# Shaping a nanobody against a bacterial DUF5666 protein

The starting design is a nanobody of 112 residues, modelled against the strands and neighbouring loops of a bacterial DUF5666 domain-containing protein. Every structure here, and every verdict on whether binding rises, falls or holds, is computed rather than measured.

Target sequence: MKRNFFVIQFLGIMMIHFLSSQSSAIMVGMGTEELTRESKVVIRGEVAEVEAQWSEDGKTIITRASIIITDVFKGETSSNMITVEYEGGEVGEIGYRISDVAPLKTGEEVILFLKSGKSKIEGDVHKIVGKAQGKYTIGNDEIARKCGFSVISGEDIIDNNIHVDKLIDKIRKVK

Starting nanobody: EVQLVESGGGLVQAGGSLRLSCVASGISIPNSRLAWYRQPPGNERDWVATIIQQYPIYADSVKGRFTVSRDNAKNTLYLQMNSLEPEDTATYYCWDRGSNIWGQGTLVTVSS

Predicted complex (target, then binder):
Amino acid sequence: MKRNFFVIQFLGIMMIHFLSSQSSAIMVGMGTEELTRESKVVIRGEVAEVEAQWSEDGKTIITRASIIITDVFKGETSSNMITVEYEGGEVGEIGYRISDVAPLKTGEEVILFLKSGKSKIEGDVHKIVGKAQGKYTIGNDEIARKCGFSVISGEDIIDNNIHVDKLIDKIRKVK
Amino acid sequence: EVQLVESGGGLVQAGGSLRLSCVASGISIPNSRLAWYRQPPGNERDWVATIIQQYPIYADSVKGRFTVSRDNAKNTLYLQMNSLEPEDTATYYCWDRGSNIWGQGTLVTVSS
Repeated sequence: MKRNFFVIQFLGIMMIHFLSSQSSAIMVGMGTEELTRESKVVIRGEVAEVEAQWSEDGKTIITRASIIITDVFKGETSSNMITVEYEGGEVGEIGYRISDVAPLKTGEEVILFLKSGKSKIEGDVHKIVGKAQGKYTIGNDEIARKCGFSVISGEDIIDNNIHVDKLIDKIRKVK
Repeated sequence: EVQLVESGGGLVQAGGSLRLSCVASGISIPNSRLAWYRQPPGNERDWVATIIQQYPIYADSVKGRFTVSRDNAKNTLYLQMNSLEPEDTATYYCWDRGSNIWGQGTLVTVSS
């Protein structure tokens, strides 16, 4: 293992305790206009599968999530299912957490701000714009929420705890 | 008006099976986003399974044991629950995201 582990969950692995990073990244706030402009694709969908594995070079854990698309607000997709890839996750009993990434969980309904990216495993994938800032989870109350980051500036331009219809309207108004 | 009526709950021993039904009216099942949730006693509602378009998806705790399906002719969503465990004890709800309408629920009790 050549990378730092953020979380060690077994006593035996804890004897080889690796450096951990902060639990939350400190960022400059990105408003909905900026997130939309930086994205090639903005979608609503549901997380179907999430699979973590070691990178090819063995240095980090890579998570791939399959998203079933229910709406597209910007851009085009060739399929109703896409792959989003991010660094971090758990393989077996070893966890690897990156502080500025919001993990995707099976069964979540999400709005994602996406760009094209190169997989660290194989193929073309999508990456989340603004990392944790580019992911909303939509609750049963139809409120879109994001978390997993702190901002040094621009908190007042961040749309959070916002009704999904209002968020979508803001996305669609971006020129 | 959207209405959802769950049925098929009951008492079953661990290792047993039940099939839940959710009969829908006011919506067409093929074009809807229906999900199964459950609320264990004294706890919050947890997501169980969803069928979206043609893709069933499941919570990790039920994957391999539960199967969600639909019958378009009967406008009905099903949840086949196999290899039931005591922790599956809950009130099971059908939910339509599009209308934000819940059914009244059906109680499933799994005894050890």

Numbering runs sequentially along each chain, with no antibody scheme, and residues belong to the binder unless called the target's. Arg33 in CDR1 forms salt bridges with target Glu46 and Glu109, and Arg97 in CDR3 with target Glu109 and Glu142, though both lie near the positive target Arg44. In CDR2, Ile52, Tyr55 and Ile57 cover target Glu46, Ala48, Ile68 and Met81, while Gln53 hydrogen-bonds to target Asn80 and the backbone of target Ile69. Framework Trp47 rests on target Thr106 and Gly107, and Tyr37, Trp95 and Trp102 gather around target Asn140. Each round starts from the best design so far, called the reference, and is compared with it.

Round 1. Would the nanobody bind better or worse after Arg33→Asn, Ile52→Tyr and Arg97→Lys, one change in each CDR? Prediction: worse. The variant has no reliable placement on the target, so its contacts are unknown. Asparagine lacks the charge behind Arg33's salt bridges, tyrosine adds bulk beside target Ile68, and lysine offers fewer hydrogen-bond donors than arginine. Any of these could matter, and the starting design remains the reference.

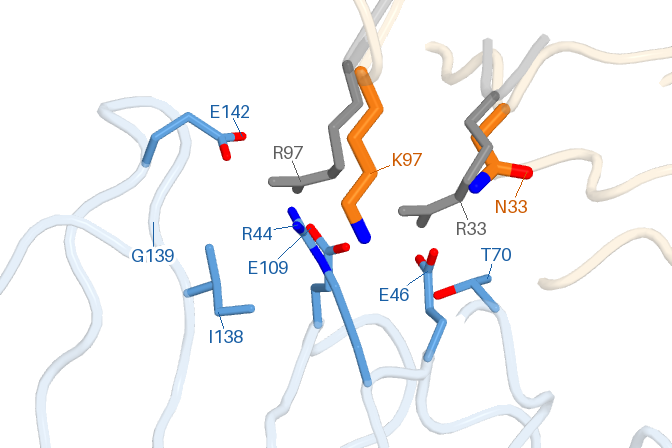
Arg97→Lys and Arg33→Asn are laid onto the earlier pose near target Glu46, Glu109 and Glu142, with old side chains gray, new ones orange and target residues blue. In every panel, a dashed line is a polar contact in that particular model; the text goes by what most predictions agree on, which may be fewer bonds.

Round 2. Suppose someone claims that Trp95→Gln, in CDR3, makes a better binder than the reference. Do you agree? Prediction: agree, it binds better. The tryptophan ring lies against target Asn140, whereas glutamine hydrogen-bonds to it, plausibly a better match for this polar loop. Asn100 also gains a hydrogen bond to that residue's backbone, and Arg97 trades a salt bridge with target Glu109 for one with target Glu46. Gln95 is carried forward.

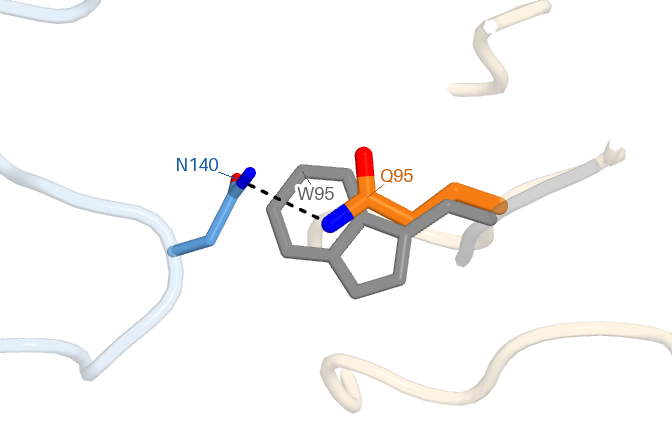
Trp95→Gln is shown beside target Asn140.

Round 3. With Gln54→Glu in CDR2, does the binder become less sticky toward the target? Prediction: no, it is about equally sticky. Neither side chain keeps a lasting contact with the target, which probably explains why the added charge matters so little. The reference keeps Gln54.

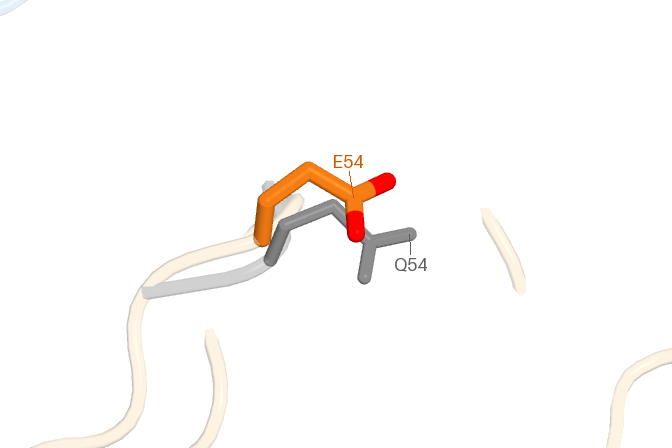
Gln54→Glu is shown with no target residue close enough to draw.

Round 4. What is your call on Arg97→Asp: keep, cut or indifferent? Prediction: cut, as binding worsens greatly. Arg97 lies against target Glu46 and forms a salt bridge with it, while the aspartate variant finds no convincing position. A short, negative side chain cannot make that bridge and is probably repelled by the target's glutamates.

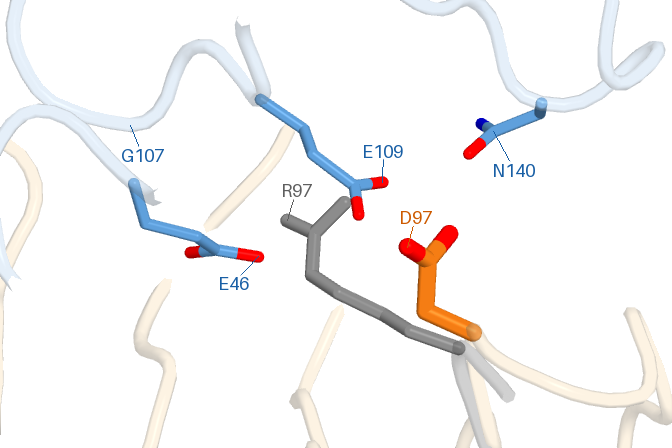
Arg97→Asp is laid onto the earlier pose near target Glu46, Glu109 and Asn140.

Round 5. Could you check whether the Gln53→Tyr version is a better binder than the reference? Prediction: yes, it is the better binder. In the reference, this CDR2 glutamine hydrogen-bonds to target Asn80. Tyrosine instead lies against target Ile68 and Asn80 and hydrogen-bonds to the backbone of target Ile69. A ring with a polar tip seems suited to this partly greasy, partly polar surface. Tyr53 joins Gln95 in the reference.

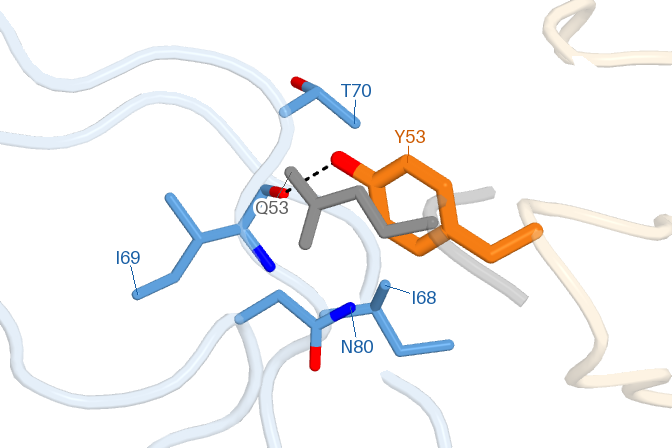
Gln53→Tyr is shown with target Ile68, Ile69, Thr70 and Asn80.

Round 6. Is binding better or worse after Ile57→Gln in CDR2? Prediction: far worse. Glutamine still reaches target Ala48 and Ile68, as isoleucine does, but setting an amide against these nonpolar side chains probably strips it of water for little return. Thr50 and Ile52 pick up contacts, yet Arg33 loses its salt bridge to target Glu46, and Arg97 no longer nestles against that residue. Ile57 stays.

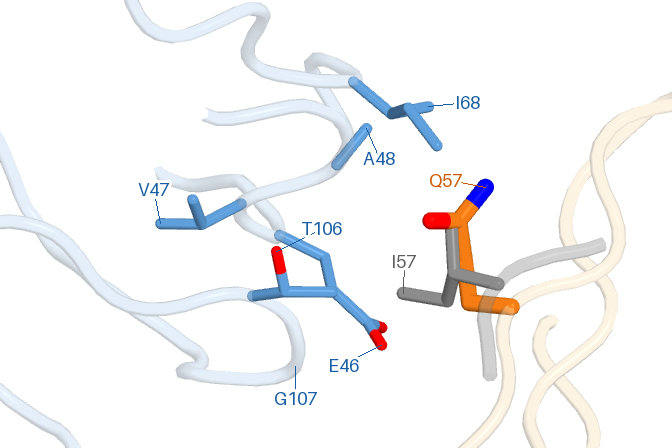
Ile57→Gln is shown with target Glu46, Ala48 and Ile68.

Round 7. The claim is that Arg33→Glu, Tyr55→Ile and Asn100→Ile together improve on the reference. Agree or disagree? Prediction: disagree, binding is much weaker. No trustworthy complex emerges. Reversing the charge that faces target Glu46 and Glu109 is a natural suspect, but the variant also gives up Tyr55's ring, which covers target Ile68 and Met81, and the asparagine bonded to the backbone of target Asn140. The blame cannot be divided, and all three are dropped.

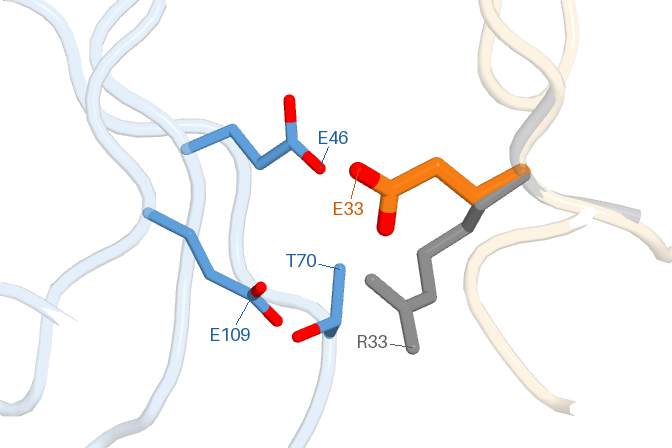
Arg33→Glu is laid onto the earlier pose near target Glu46, Thr70 and Glu109.

Round 8. Does Tyr53→Ile make the binder less sticky? Prediction: yes, much less. Tyrosine's contact with target Ile68 and its hydrogen bond to target Ile69 disappear, and isoleucine only grazes target Asn80. Tyr55 also loses its hydrogen bond to target Asn80, and Arg33 its bridge to target Glu46. Hydrophobicity alone appears insufficient here, so Tyr53 stays.

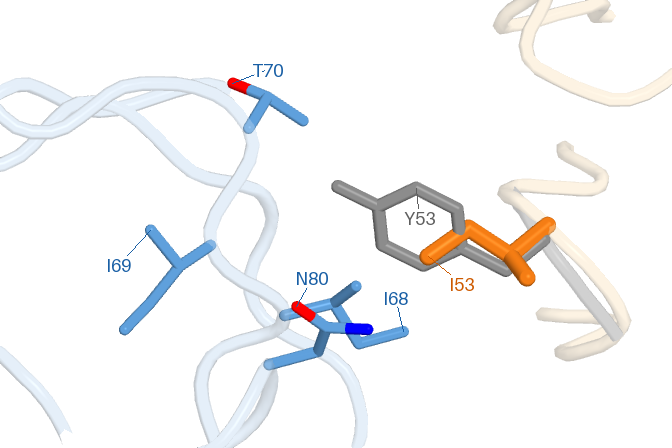
Tyr53→Ile is shown with target Ile68, Ile69 and Asn80.

Round 9. Would you keep Ile52→Tyr on its own, cut it, or be indifferent? Prediction: cut it, because binding falls sharply. Isoleucine fits against target Glu46 and Ile68, and with tyrosine the nanobody cannot be placed with confidence. The ring may be too large for that space. This change could have contributed in round 1, although that combination suffers less.

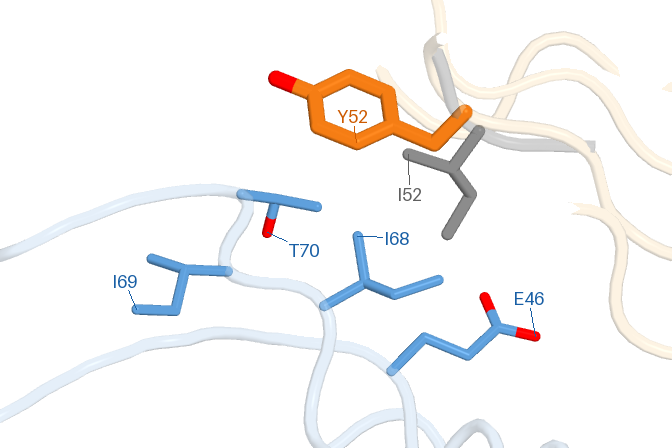
Ile52→Tyr is shown with target Glu46, Ile68 and Thr70.

Round 10. Is a version with Ile52→Val, Tyr53→Asn and Tyr55→His, all in CDR2, a better binder than the reference? Prediction: no, it is far poorer. Valine preserves the contacts with target Glu46 and Ile68. Asn53, however, only skims the surface that tyrosine covers, and His55 keeps target Ile68 while losing target Met81 and the hydrogen bond to target Asn80. Shrinking three side chains at once probably leaves the loop loosely fitted. None is kept.

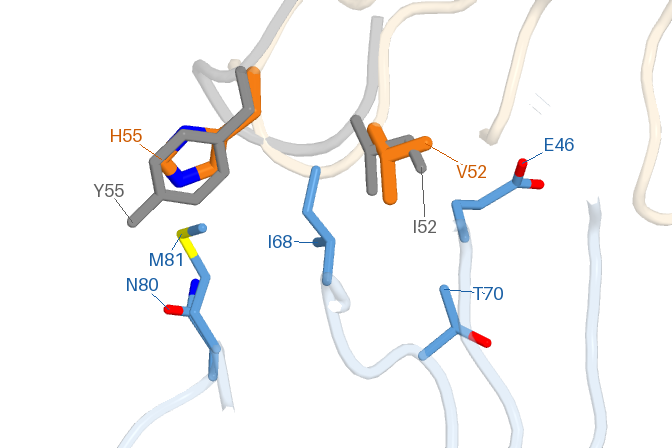
Tyr55→His and Ile52→Val are shown with target Glu46, Ile68, Asn80 and Met81.

Round 11. Would the nanobody bind better or worse with Thr50→Ile, Ile52→Phe and Tyr58→His in CDR2? Prediction: much worse. In the reference, Thr50 just brushes target Glu46 and Tyr58 target Thr106, while Ile52 sits firmly in the interface. The variant has no dependable bound arrangement. Crowding by a ring at position 52 would echo round 9, though phenylalanine is not tested alone. The reference stands.

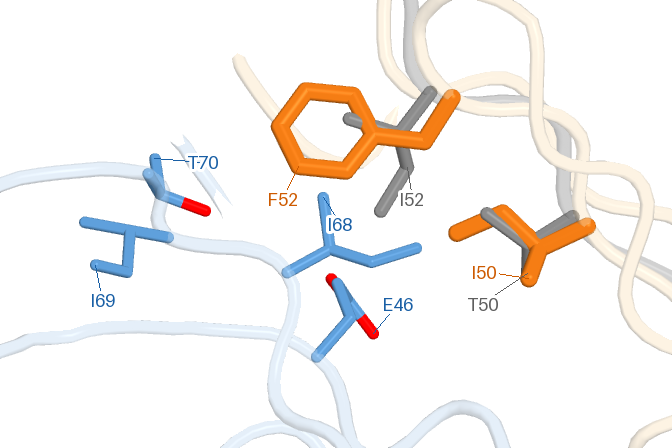
Ile52→Phe and Thr50→Ile are shown with target Glu46, Ile68 and Thr70.

Round 12. Do you agree with the claim that Ile57→Arg outdoes the reference? Prediction: disagree, it binds far worse. No credible complex is available to inspect. Although the target has glutamates nearby, isoleucine's actual partners are the nonpolar target Ala48 and Ile68. Together with round 6, this suggests that the site tolerates polar side chains poorly, charged or not. Ile57 remains.

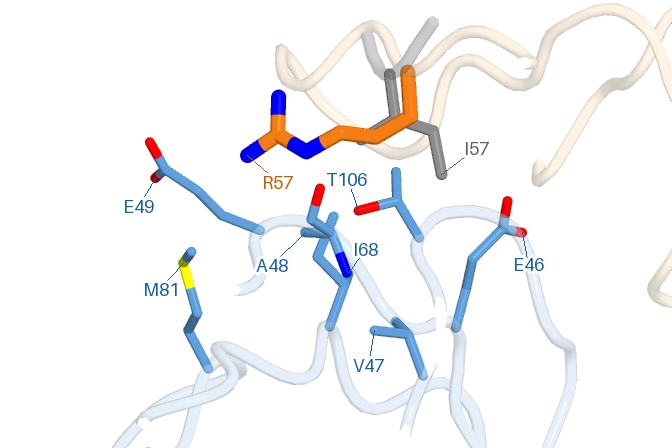
Ile57→Arg is shown with target Glu46, Ala48, Glu49 and Ile68.

Round 13. With Ile52→Leu, Tyr53→Trp and Tyr58→Phe, does the binder lose stickiness? Prediction: yes, a great deal. Leucine keeps isoleucine's partners and adds target Thr70, and position 58 stays at the fringe of target Thr106. Tryptophan, though, hardly reaches target Ile68 and Ile69 and lacks the backbone hydrogen bond. Thr50 and Ile57 gain contact with target Glu46, while Arg33 loses its bridge there and Tyr55 its bond to target Asn80. Even conservative swaps can apparently unsettle the fit when combined, and these are discarded.

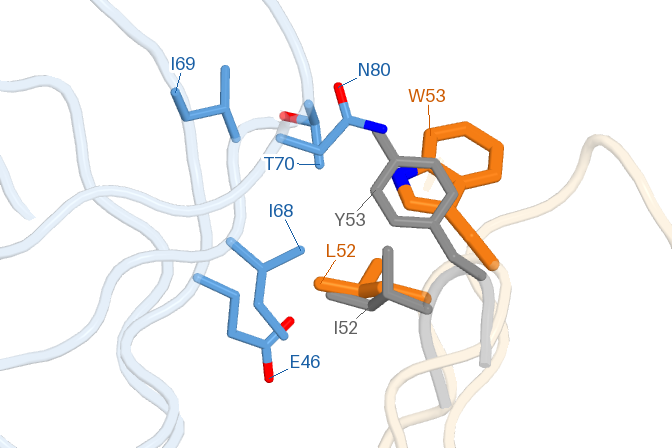
Tyr53→Trp and Ile52→Leu are shown with target Glu46, Ile68, Thr70 and Asn80.

Round 14. Keep, cut or indifferent for Tyr55→His, Ile57→Trp and Gln95→Leu? Prediction: cut, since binding is greatly weakened. The variant's position is too uncertain to read contacts from. Histidine may cover target Ile68 and Met81 less fully than tyrosine, and tryptophan may be too bulky beside target Ala48. Gln95 by now only lightly meets target Asn140, but a cost from leucine cannot be excluded.

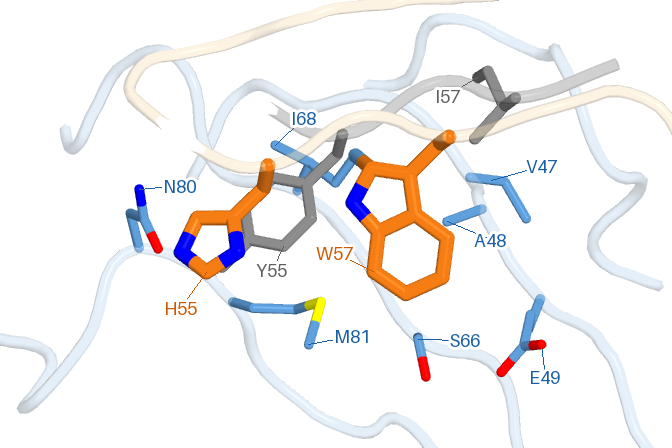
Ile57→Trp and Tyr55→His are shown with target Ala48, Ile68, Asn80 and Met81.

Round 15. Can you tell whether the version with Gln54→Glu and Pro56→Ile in CDR2, plus Gly98→Asn in CDR3, is a better binder than the reference? Prediction: yes, it is better. None of the old residues holds a steady contact, and of the new ones only Glu54 brushes the target, at its Asn80. Direct contacts therefore do not explain the gain. Arg97 does recover its salt bridge to target Glu109, perhaps because replacing proline and glycine alters the shapes the loops prefer. All three changes are carried forward, with none singled out for credit.

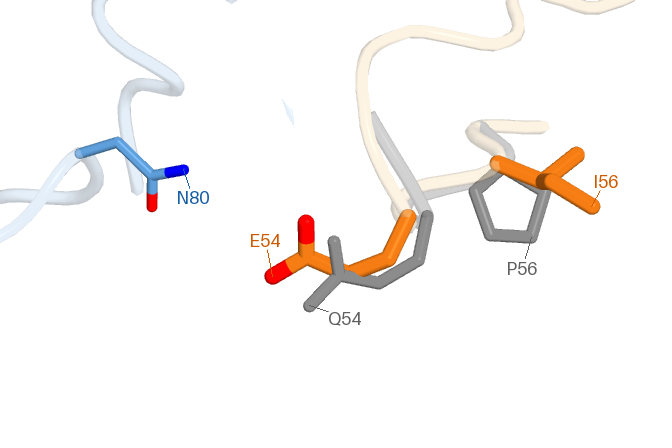
Gln54→Glu and Pro56→Ile are shown with target Asn80.

Round 16. Is binding better or worse after Tyr55→Thr, Ile57→Leu and Gln95→Met? Prediction: worse. Threonine keeps target Ile68 but loses target Asn80 and Met81, and leucine keeps target Ala48 but loses target Ile68. Methionine, like glutamine, scarcely meets target Asn140. Asn100 gains contact with target Glu142, while Arg97 loses its bridge to target Glu109. Thinner CDR2 packing and the lost bridge are plausible causes, and the reference is unchanged.

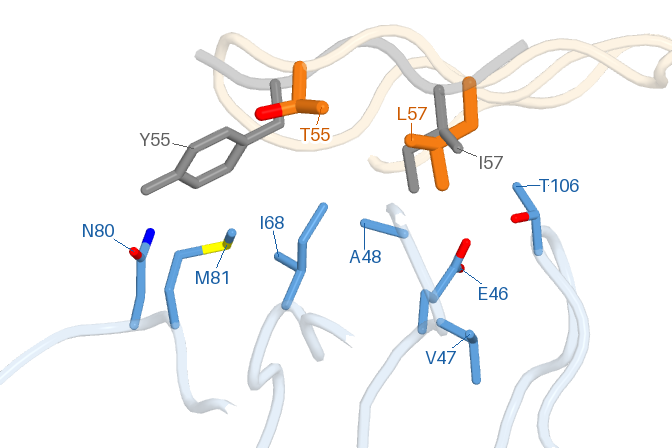
Ile57→Leu and Tyr55→Thr are shown with target Ala48, Ile68, Asn80 and Met81.

The best design overall comes from round 15 and carries Gln53→Tyr, Gln54→Glu, Pro56→Ile, Trp95→Gln and Gly98→Asn. It is predicted to bind far better than the starting design, with moderate confidence in the modelled interface.

Final nanobody: EVQLVESGGGLVQAGGSLRLSCVASGISIPNSRLAWYRQPPGNERDWVATIIYEYIIYADSVKGRFTVSRDNAKNTLYLQMNSLEPEDTATYYCQDRNSNIWGQGTLVTVSS

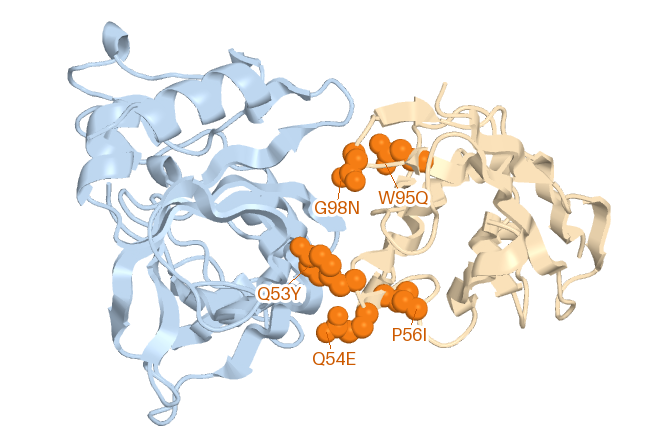
The final complex is shown with the target pale blue, the binder pale orange and the side chains that differ from the start as orange spheres.

So what does this target want from a binder? The predictions favor arginines at positions 33 and 97, facing target Glu46 and Glu109. Around target Ile68, they favor compact, nonpolar isoleucines at 52 and 57 and tyrosines at 53 and 55, which combine packing with hydrogen bonds. Near target Asn140, they prefer glutamine to tryptophan at 95, with Tyr37, Asn100 and Trp102 holding that loop, while Trp47 covers target Thr106 and Gly107. Positions 54, 56 and 98 make little or no contact and appear to leave room for tuning.

The predictions argue against aspartate at 97, an aromatic ring at 52, polar or charged side chains at 57, and trading Tyr53 for a simple aliphatic residue. Replacing Arg33 or shrinking Tyr55 also looks unfavorable, though that evidence comes only from combined changes.